The target is an archaeal phosphotyrosine protein phosphatase I domain-containing protein.

Target sequence: MKILFVCKGNMFRSQLAEYFFNKSAKKHRAESAGINARYAGIRLSRLYHIESGRAKDAEKFIAELDKEMLEKVPKQLTPEMIDASDKVVVLLESEKEMPDYLKNSPKLIFWKMIDGIKEDGSTRPYGELCRIREQIKEKVEKLVKSIS

Starting nanobody, numbered sequentially along the chain: QVQLVESGGGSVQAGGSLRLSCAASGQTDSILVMGWFRQAPGKEREGVAALNPVNGITYYADSVKGRFTVSLDNAKNTVYLQMNSLKPEDTALYYCAAREEIGFNEFVEEDYDYWGQGTQVTVSA

Every structure and binding change here comes from a computer prediction, with nothing measured in the lab.

Q: The first trial swaps the binder's tyrosine 59 to glycine and phenylalanine 104 to isoleucine. Tyr59, in CDR2, grazes target Arg38, while Phe104, in CDR3, rests against target Arg38, Ile117, Glu119 and Gly121. What happens?

A: This is a large predicted loss, with no reliable placement on the target. Two aromatic rings go at once, and either could matter. The starting design remains the parent.

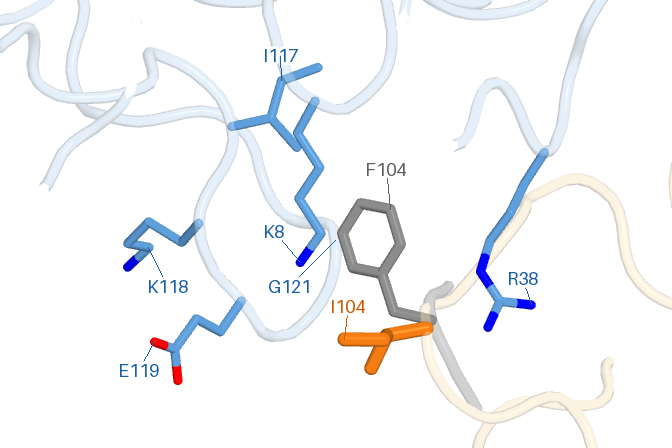
Phenylalanine 104 to isoleucine, overlaid on the parent's pose near Arg38, Ile117 and Glu119, with the old side chain gray, the new one orange and the target blue. Each close-up shows one of several predicted models, with close polar atoms joined by dashes; the discussion ignores those that don't recur across predictions.

Q: In CDR1, Ile31 hydrogen-bonds through its backbone to target Arg46. What does isoleucine 31 to aspartate do?

A: It is predicted to weaken binding greatly, and no dependable pose emerges. An acid near an arginine looks attractive, but perhaps the loop needs a nonpolar side chain here. The parent stays.

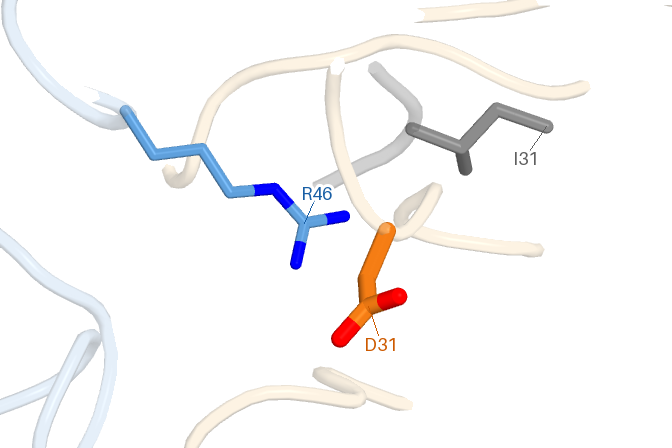
Isoleucine 31 to aspartate, overlaid on the parent's pose beside target Arg46.

Q: Tyr59 only brushes target Arg38. How does tyrosine 59 to leucine fare alone?

A: It is far inferior by the score, has no settled pose, and is dropped. So light a contact does not explain this, but with glycine also faring poorly, the tyrosine may have a structural role.

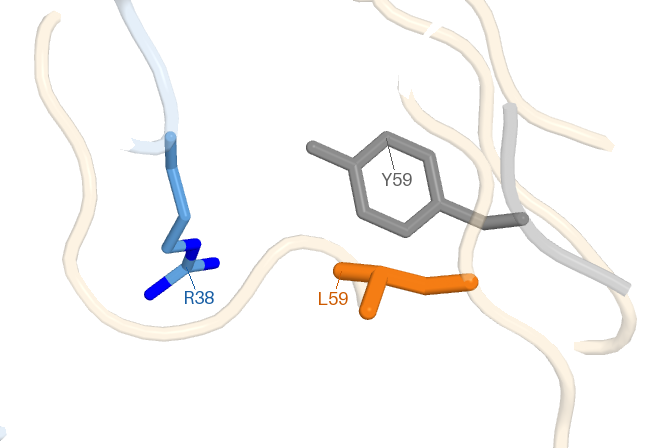
Tyrosine 59 to leucine, with target Arg38.

Q: Asn55 in CDR2 hydrogen-bonds to the backbone of target Arg38 and Ala40, and Phe104 lies against target Arg38, Ile117, Glu119 and Gly121. What follows from asparagine 55 to leucine with phenylalanine 104 to tyrosine?

A: A large predicted loss follows, with the docking uncertain, so the parent stands. Leucine's side chain cannot make those hydrogen bonds, a plausible cause, though the tyrosine may share responsibility.

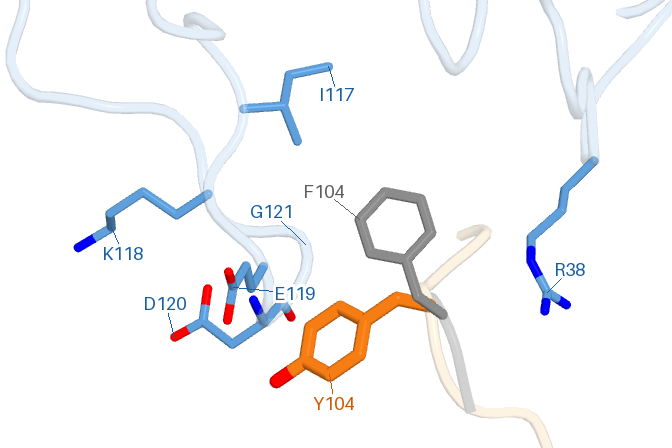
Phenylalanine 104 to tyrosine, overlaid on the parent's pose near target Arg38, Ile117 and Glu119.

Q: Val54 in CDR2 sits against target Ile42, and Gly103 in CDR3 makes a backbone hydrogen bond to target Tyr39. What about valine 54 to leucine and glycine 103 to serine?

A: The pair is a predicted gain and becomes the parent. Leu54 and Ser103 keep the same partners, so the contacts offer little explanation. Serine, being less flexible than glycine, may steady the loop.

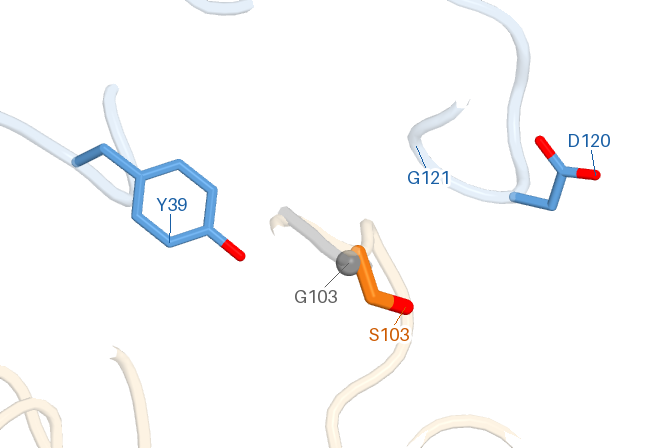
Glycine 103 to serine, with target Tyr39, Asp120 and Gly121.

Q: In CDR3, Glu101 now hydrogen-bonds to target His49 and lies near the like-charged target Glu59, while Ser103's backbone bonds to target Tyr39. How do glutamate 101 to aspartate and serine 103 to proline affect binding?

A: They are predicted to weaken it sharply, leaving no trustworthy pose, and neither is kept. Proline lacks a backbone NH and restricts the loop, which could disrupt the Tyr39 bond. The shorter acid may also contribute.

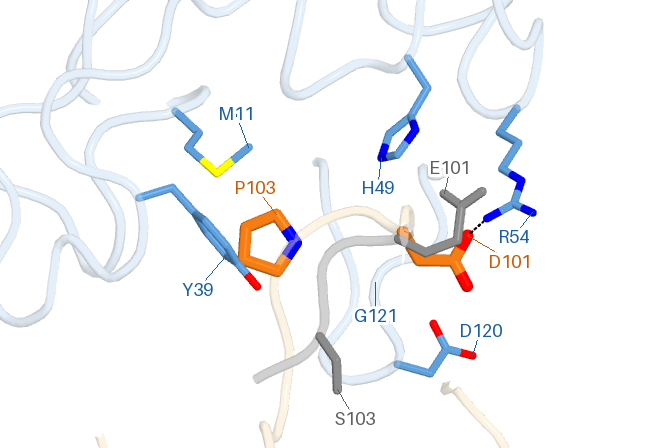
Serine 103 to proline and glutamate 101 to aspartate, with target Tyr39, His49 and Arg54.

Q: Ile31 now makes only glancing contact with target Arg46, and Ser103 holds target Tyr39 through its backbone. Where do isoleucine 31 to glutamate and serine 103 to isoleucine lead?

A: They lead to a large predicted loss and an unresolved pose, so the parent is unchanged. An acid at 31 again accompanies a loss, but a branched side chain could also crowd position 103.

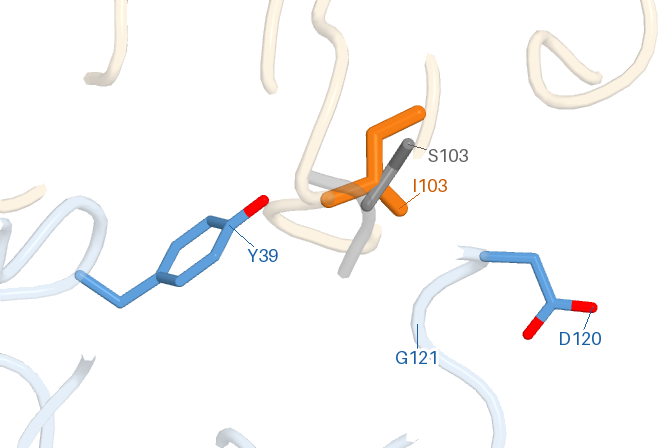
Serine 103 to isoleucine, overlaid on the parent's pose near target Tyr39, Asp120 and Gly121.

Q: Asn52 in CDR2 lightly touches target Arg38, Tyr39 and Ile42, and Glu100 in CDR3 forms a salt bridge with target Arg54. What comes of asparagine 52 to aspartate with glutamate 100 to threonine?

A: The variant is much inferior by the score, cannot be placed with confidence, and is set aside. Threonine cannot form the salt bridge, and aspartate puts charge beside a partly nonpolar patch. Either might be costly.

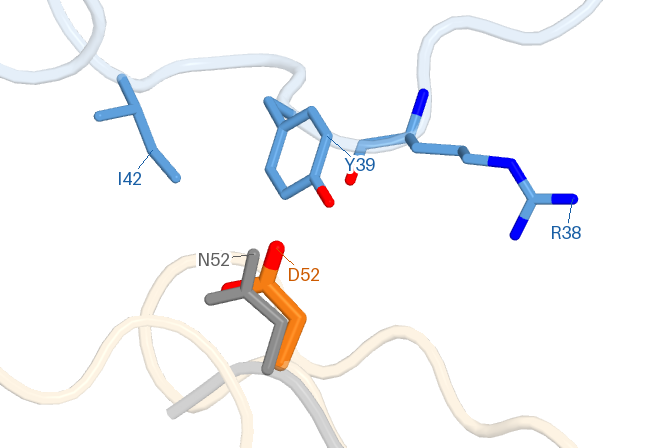
Asparagine 52 to aspartate, overlaid on the parent's pose near target Arg38, Tyr39 and Ile42.

Q: Starting from those same light contacts with target Arg38, Tyr39 and Ile42, what does asparagine 52 to valine do?

A: It is predicted to strengthen binding and gives the new parent. Val52 packs against target Tyr39, suggesting that a small hydrophobic group suits this ring. Elsewhere, binder Tyr59 settles against target Arg38, and Glu101 leaves target His49 and Glu59 for target Ser52 and Arg54, while Glu100 loses its salt bridge.

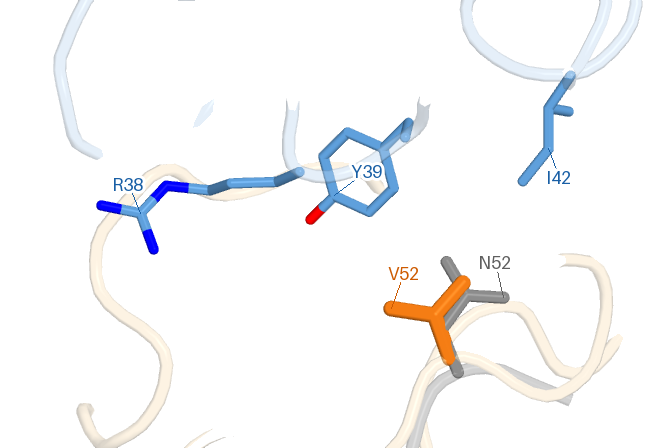
Asparagine 52 to valine, with target Arg38, Tyr39 and Ile42.

Q: Phe104 now contacts target Met11, Arg38, Ile117 and Glu119, with backbone hydrogen bonds to Arg38 and Glu119. Its neighbour Asn105 leans on Glu119. What is the effect of phenylalanine 104 to arginine and asparagine 105 to arginine?

A: The result is a predicted gain, and both carry forward. Arg104 keeps the backbone bonds, packs against target Lys8, Ile117 and Glu119, and forms a salt bridge with target Asp115. Arg105 lies along target Glu119 and Asp120. Positive charge probably suits this acidic loop enough to offset the nearby target Arg13 and Arg38, though neither swap is tested alone.

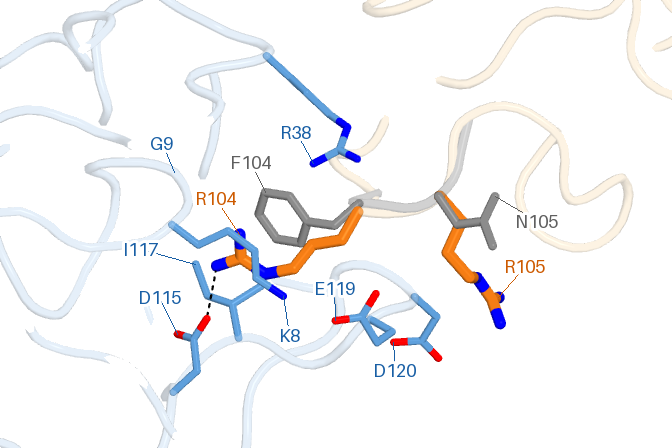
Phenylalanine 104 to arginine and asparagine 105 to arginine, with target Lys8, Asp115, Glu119 and Asp120.

Q: Ser103 hydrogen-bonds to target Tyr39 and the backbone of target Glu119, while Arg104 bridges to target Asp115 and packs on Lys8, Ile117 and Glu119. How do serine 103 to phenylalanine and arginine 104 to alanine compare?

A: They are far inferior by the score, and the parent holds. Phe103 touches target Gly121 but loses both hydrogen bonds, and Ala104 retains only its backbone bond to target Arg38. Binder Ile102 and Arg105 also lose packing, so the hold on the acidic loop appears to loosen.

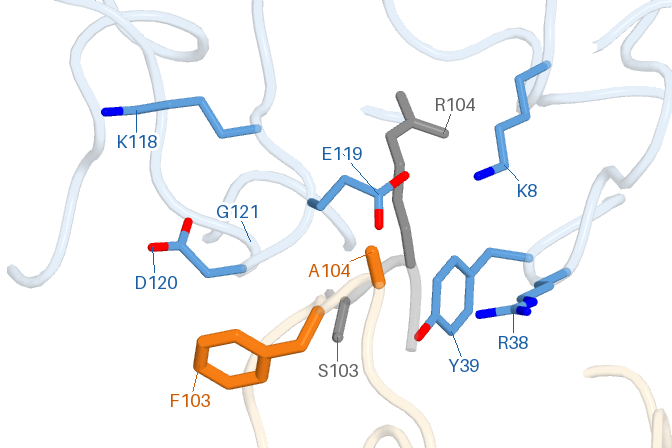
Arginine 104 to alanine and serine 103 to phenylalanine, with target Arg38, Tyr39, Glu119 and Gly121.

Q: Val52 rests on target Tyr39, and Asn55 bonds to the backbone of target Arg38 and Ala40 while touching Ile42. What happens with valine 52 to proline and asparagine 55 to aspartate?

A: Binding is predicted to weaken greatly, so both are discarded. Pro52 merely skims target Arg38, and Asp55 has no stable partner. Aspartate, like leucine, lacks the amide that can donate hydrogen bonds to backbone carbonyls, and proline may also distort CDR2.

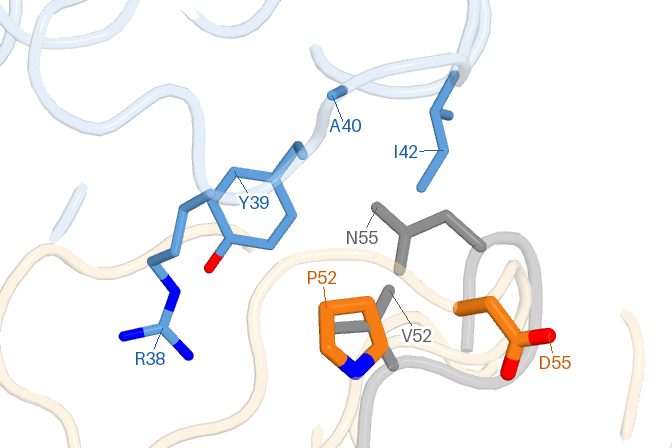
Asparagine 55 to aspartate and valine 52 to proline, with target Arg38, Tyr39, Ala40 and Ile42.

Q: Arg105 lies along target Glu119 and Asp120, and Asp111 in CDR3 grazes target Arg54 and Asp120. What do arginine 105 to lysine and aspartate 111 to arginine bring?

A: The prediction is essentially unchanged, and the parent stays. Lys105 forms a salt bridge with target Glu119, and Arg111 bonds to the backbone of target Asp120. Meanwhile the bridge to target Arg54 passes from binder Glu101 to Glu100, and Glu101 nears target Glu59. Gains and costs may cancel.

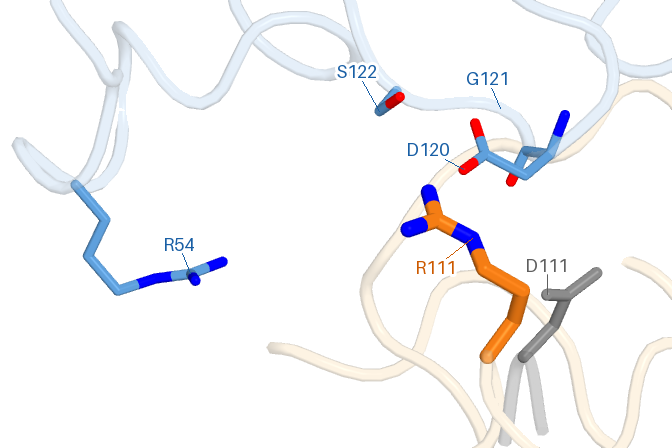
Aspartate 111 to arginine, with target Arg54, Asp120 and Gly121.

Q: In CDR1, Asp29 brushes target Arg46, and Leu32 nestles against target Tyr39 and Leu47. What results from aspartate 29 to alanine and leucine 32 to phenylalanine?

A: This is a large predicted loss, and neither is kept. Ala29 makes a backbone bond to target Arg46, while Phe32 contacts target Arg46, Leu47 and His49 but leaves Tyr39. Binder Ser30 loses its bond to Arg46 and Ile102 parts from Leu47, so the larger ring may displace useful contacts.

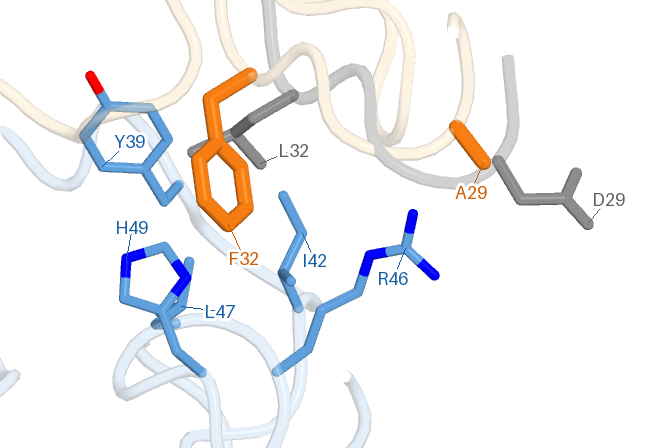
Leucine 32 to phenylalanine and aspartate 29 to alanine, with target Tyr39, Arg46, Leu47 and His49.

Q: Ile31's backbone bonds to target Arg46, and Ser103 bonds to target Tyr39 and Glu119. How do isoleucine 31 to phenylalanine and serine 103 to alanine fare?

A: They are about level by the score, so the parent is retained. Phe31 only grazes Arg46. Ala103 keeps the Tyr39 bond and touches target Asp120, but loses the Glu119 bond. This suggests that 31 tolerates another hydrophobic residue and that small size matters more than a hydroxyl at 103.

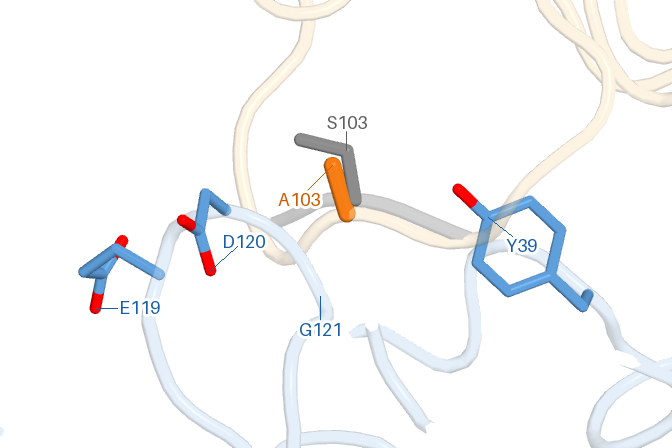
Serine 103 to alanine, with target Tyr39, Glu119 and Asp120.

Q: Leu54 packs against target Ile42, and Glu101 has a hydrogen bond to target Ser52 and a salt bridge to target Arg54. What about leucine 54 to glycine and glutamate 101 to serine?

A: The pair is superior by the score and becomes the parent. Gly54 scarcely reaches Ile42, and Ser101 only brushes target Tyr39 and Asp120. Binder Val33 gains packing on Tyr39 and Glu100 engages target His49, although Ser30, Leu32 and Tyr59 lose contacts. Smaller side chains may let the loops reseat, but the contacts do not clearly explain the gain.

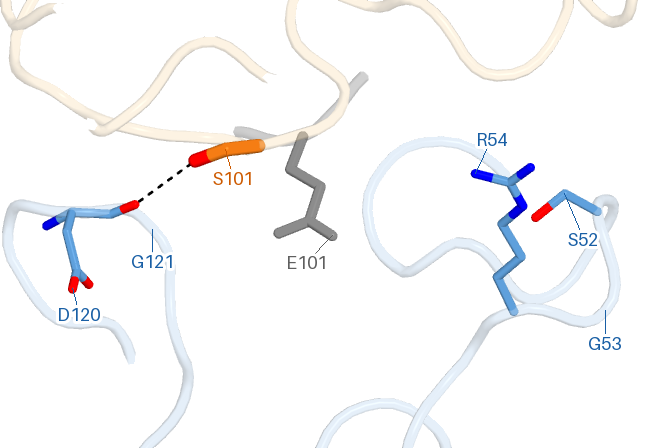
Glutamate 101 to serine, with target Ser52, Arg54 and Asp120.

Q: Ser103 bonds to target Tyr39 and Glu119 and touches Asp120, while Arg105 lies against Glu119 and Asp120. What do serine 103 to glycine and arginine 105 to asparagine, both starting residues, do here?

A: They are predicted to weaken binding greatly, and the parent stands. Gly103's backbone bonds to target Arg38 instead, Asn105 only skims Arg38, and binder Glu100 loses target His49 and Arg54. Added flexibility, lost positive charge or both may shift CDR3.

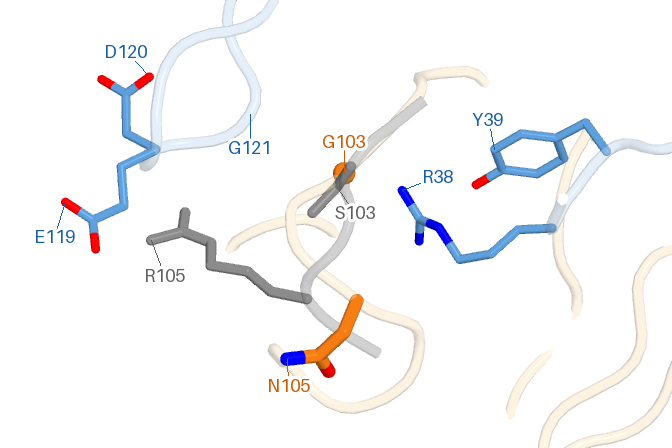
Serine 103 to glycine and arginine 105 to asparagine, with target Arg38, Tyr39, Glu119 and Asp120.

The best design overall carries Val52, Gly54, Ser101, Ser103, Arg104 and Arg105. It is far superior to the start by the score, and its interface is confidently predicted.

Final sequence: QVQLVESGGGSVQAGGSLRLSCAASGQTDSILVMGWFRQAPGKEREGVAALVPGNGITYYADSVKGRFTVSLDNAKNTVYLQMNSLKPEDTALYYCAARESISRREFVEEDYDYWGQGTQVTVSA

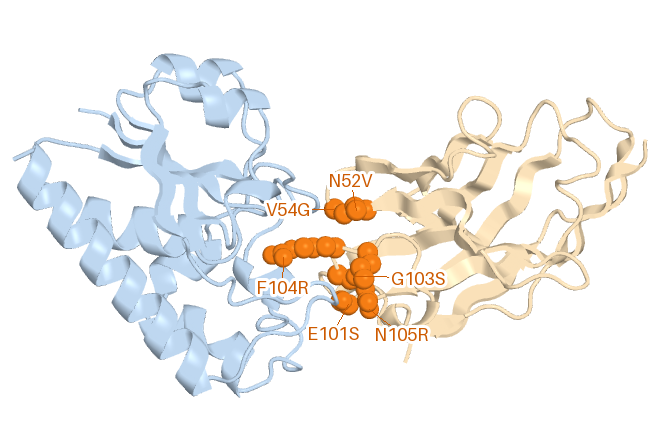
The whole final complex, with the target pale blue, the binder pale orange and the side chains that differ from the start as orange spheres.

For this target, the predictions favor nonpolar side chains around its Tyr39 and Leu47, supplied by binder Leu32, Val33, Val52 and Ile102. They favor an asparagine at binder 55 for the backbone of target Arg38 and Ala40, and a small residue at 103, serine or alanine, whose backbone can bond to Tyr39. The target's acidic loop, with Asp115, Glu119 and Asp120, appears to suit long basic side chains at binder 104 and 105. Binder Glu100 and Glu106 pair with target Arg54 and Arg38, while 54 and 101 can be small.

The predictions argue against an acid at binder 31 or leucine in place of Tyr59. Less certainly, because these swaps come in pairs, they disfavor bulk, proline or glycine at 103, aspartate or proline at 52, phenylalanine at 32, and giving up Asn55 or Glu100.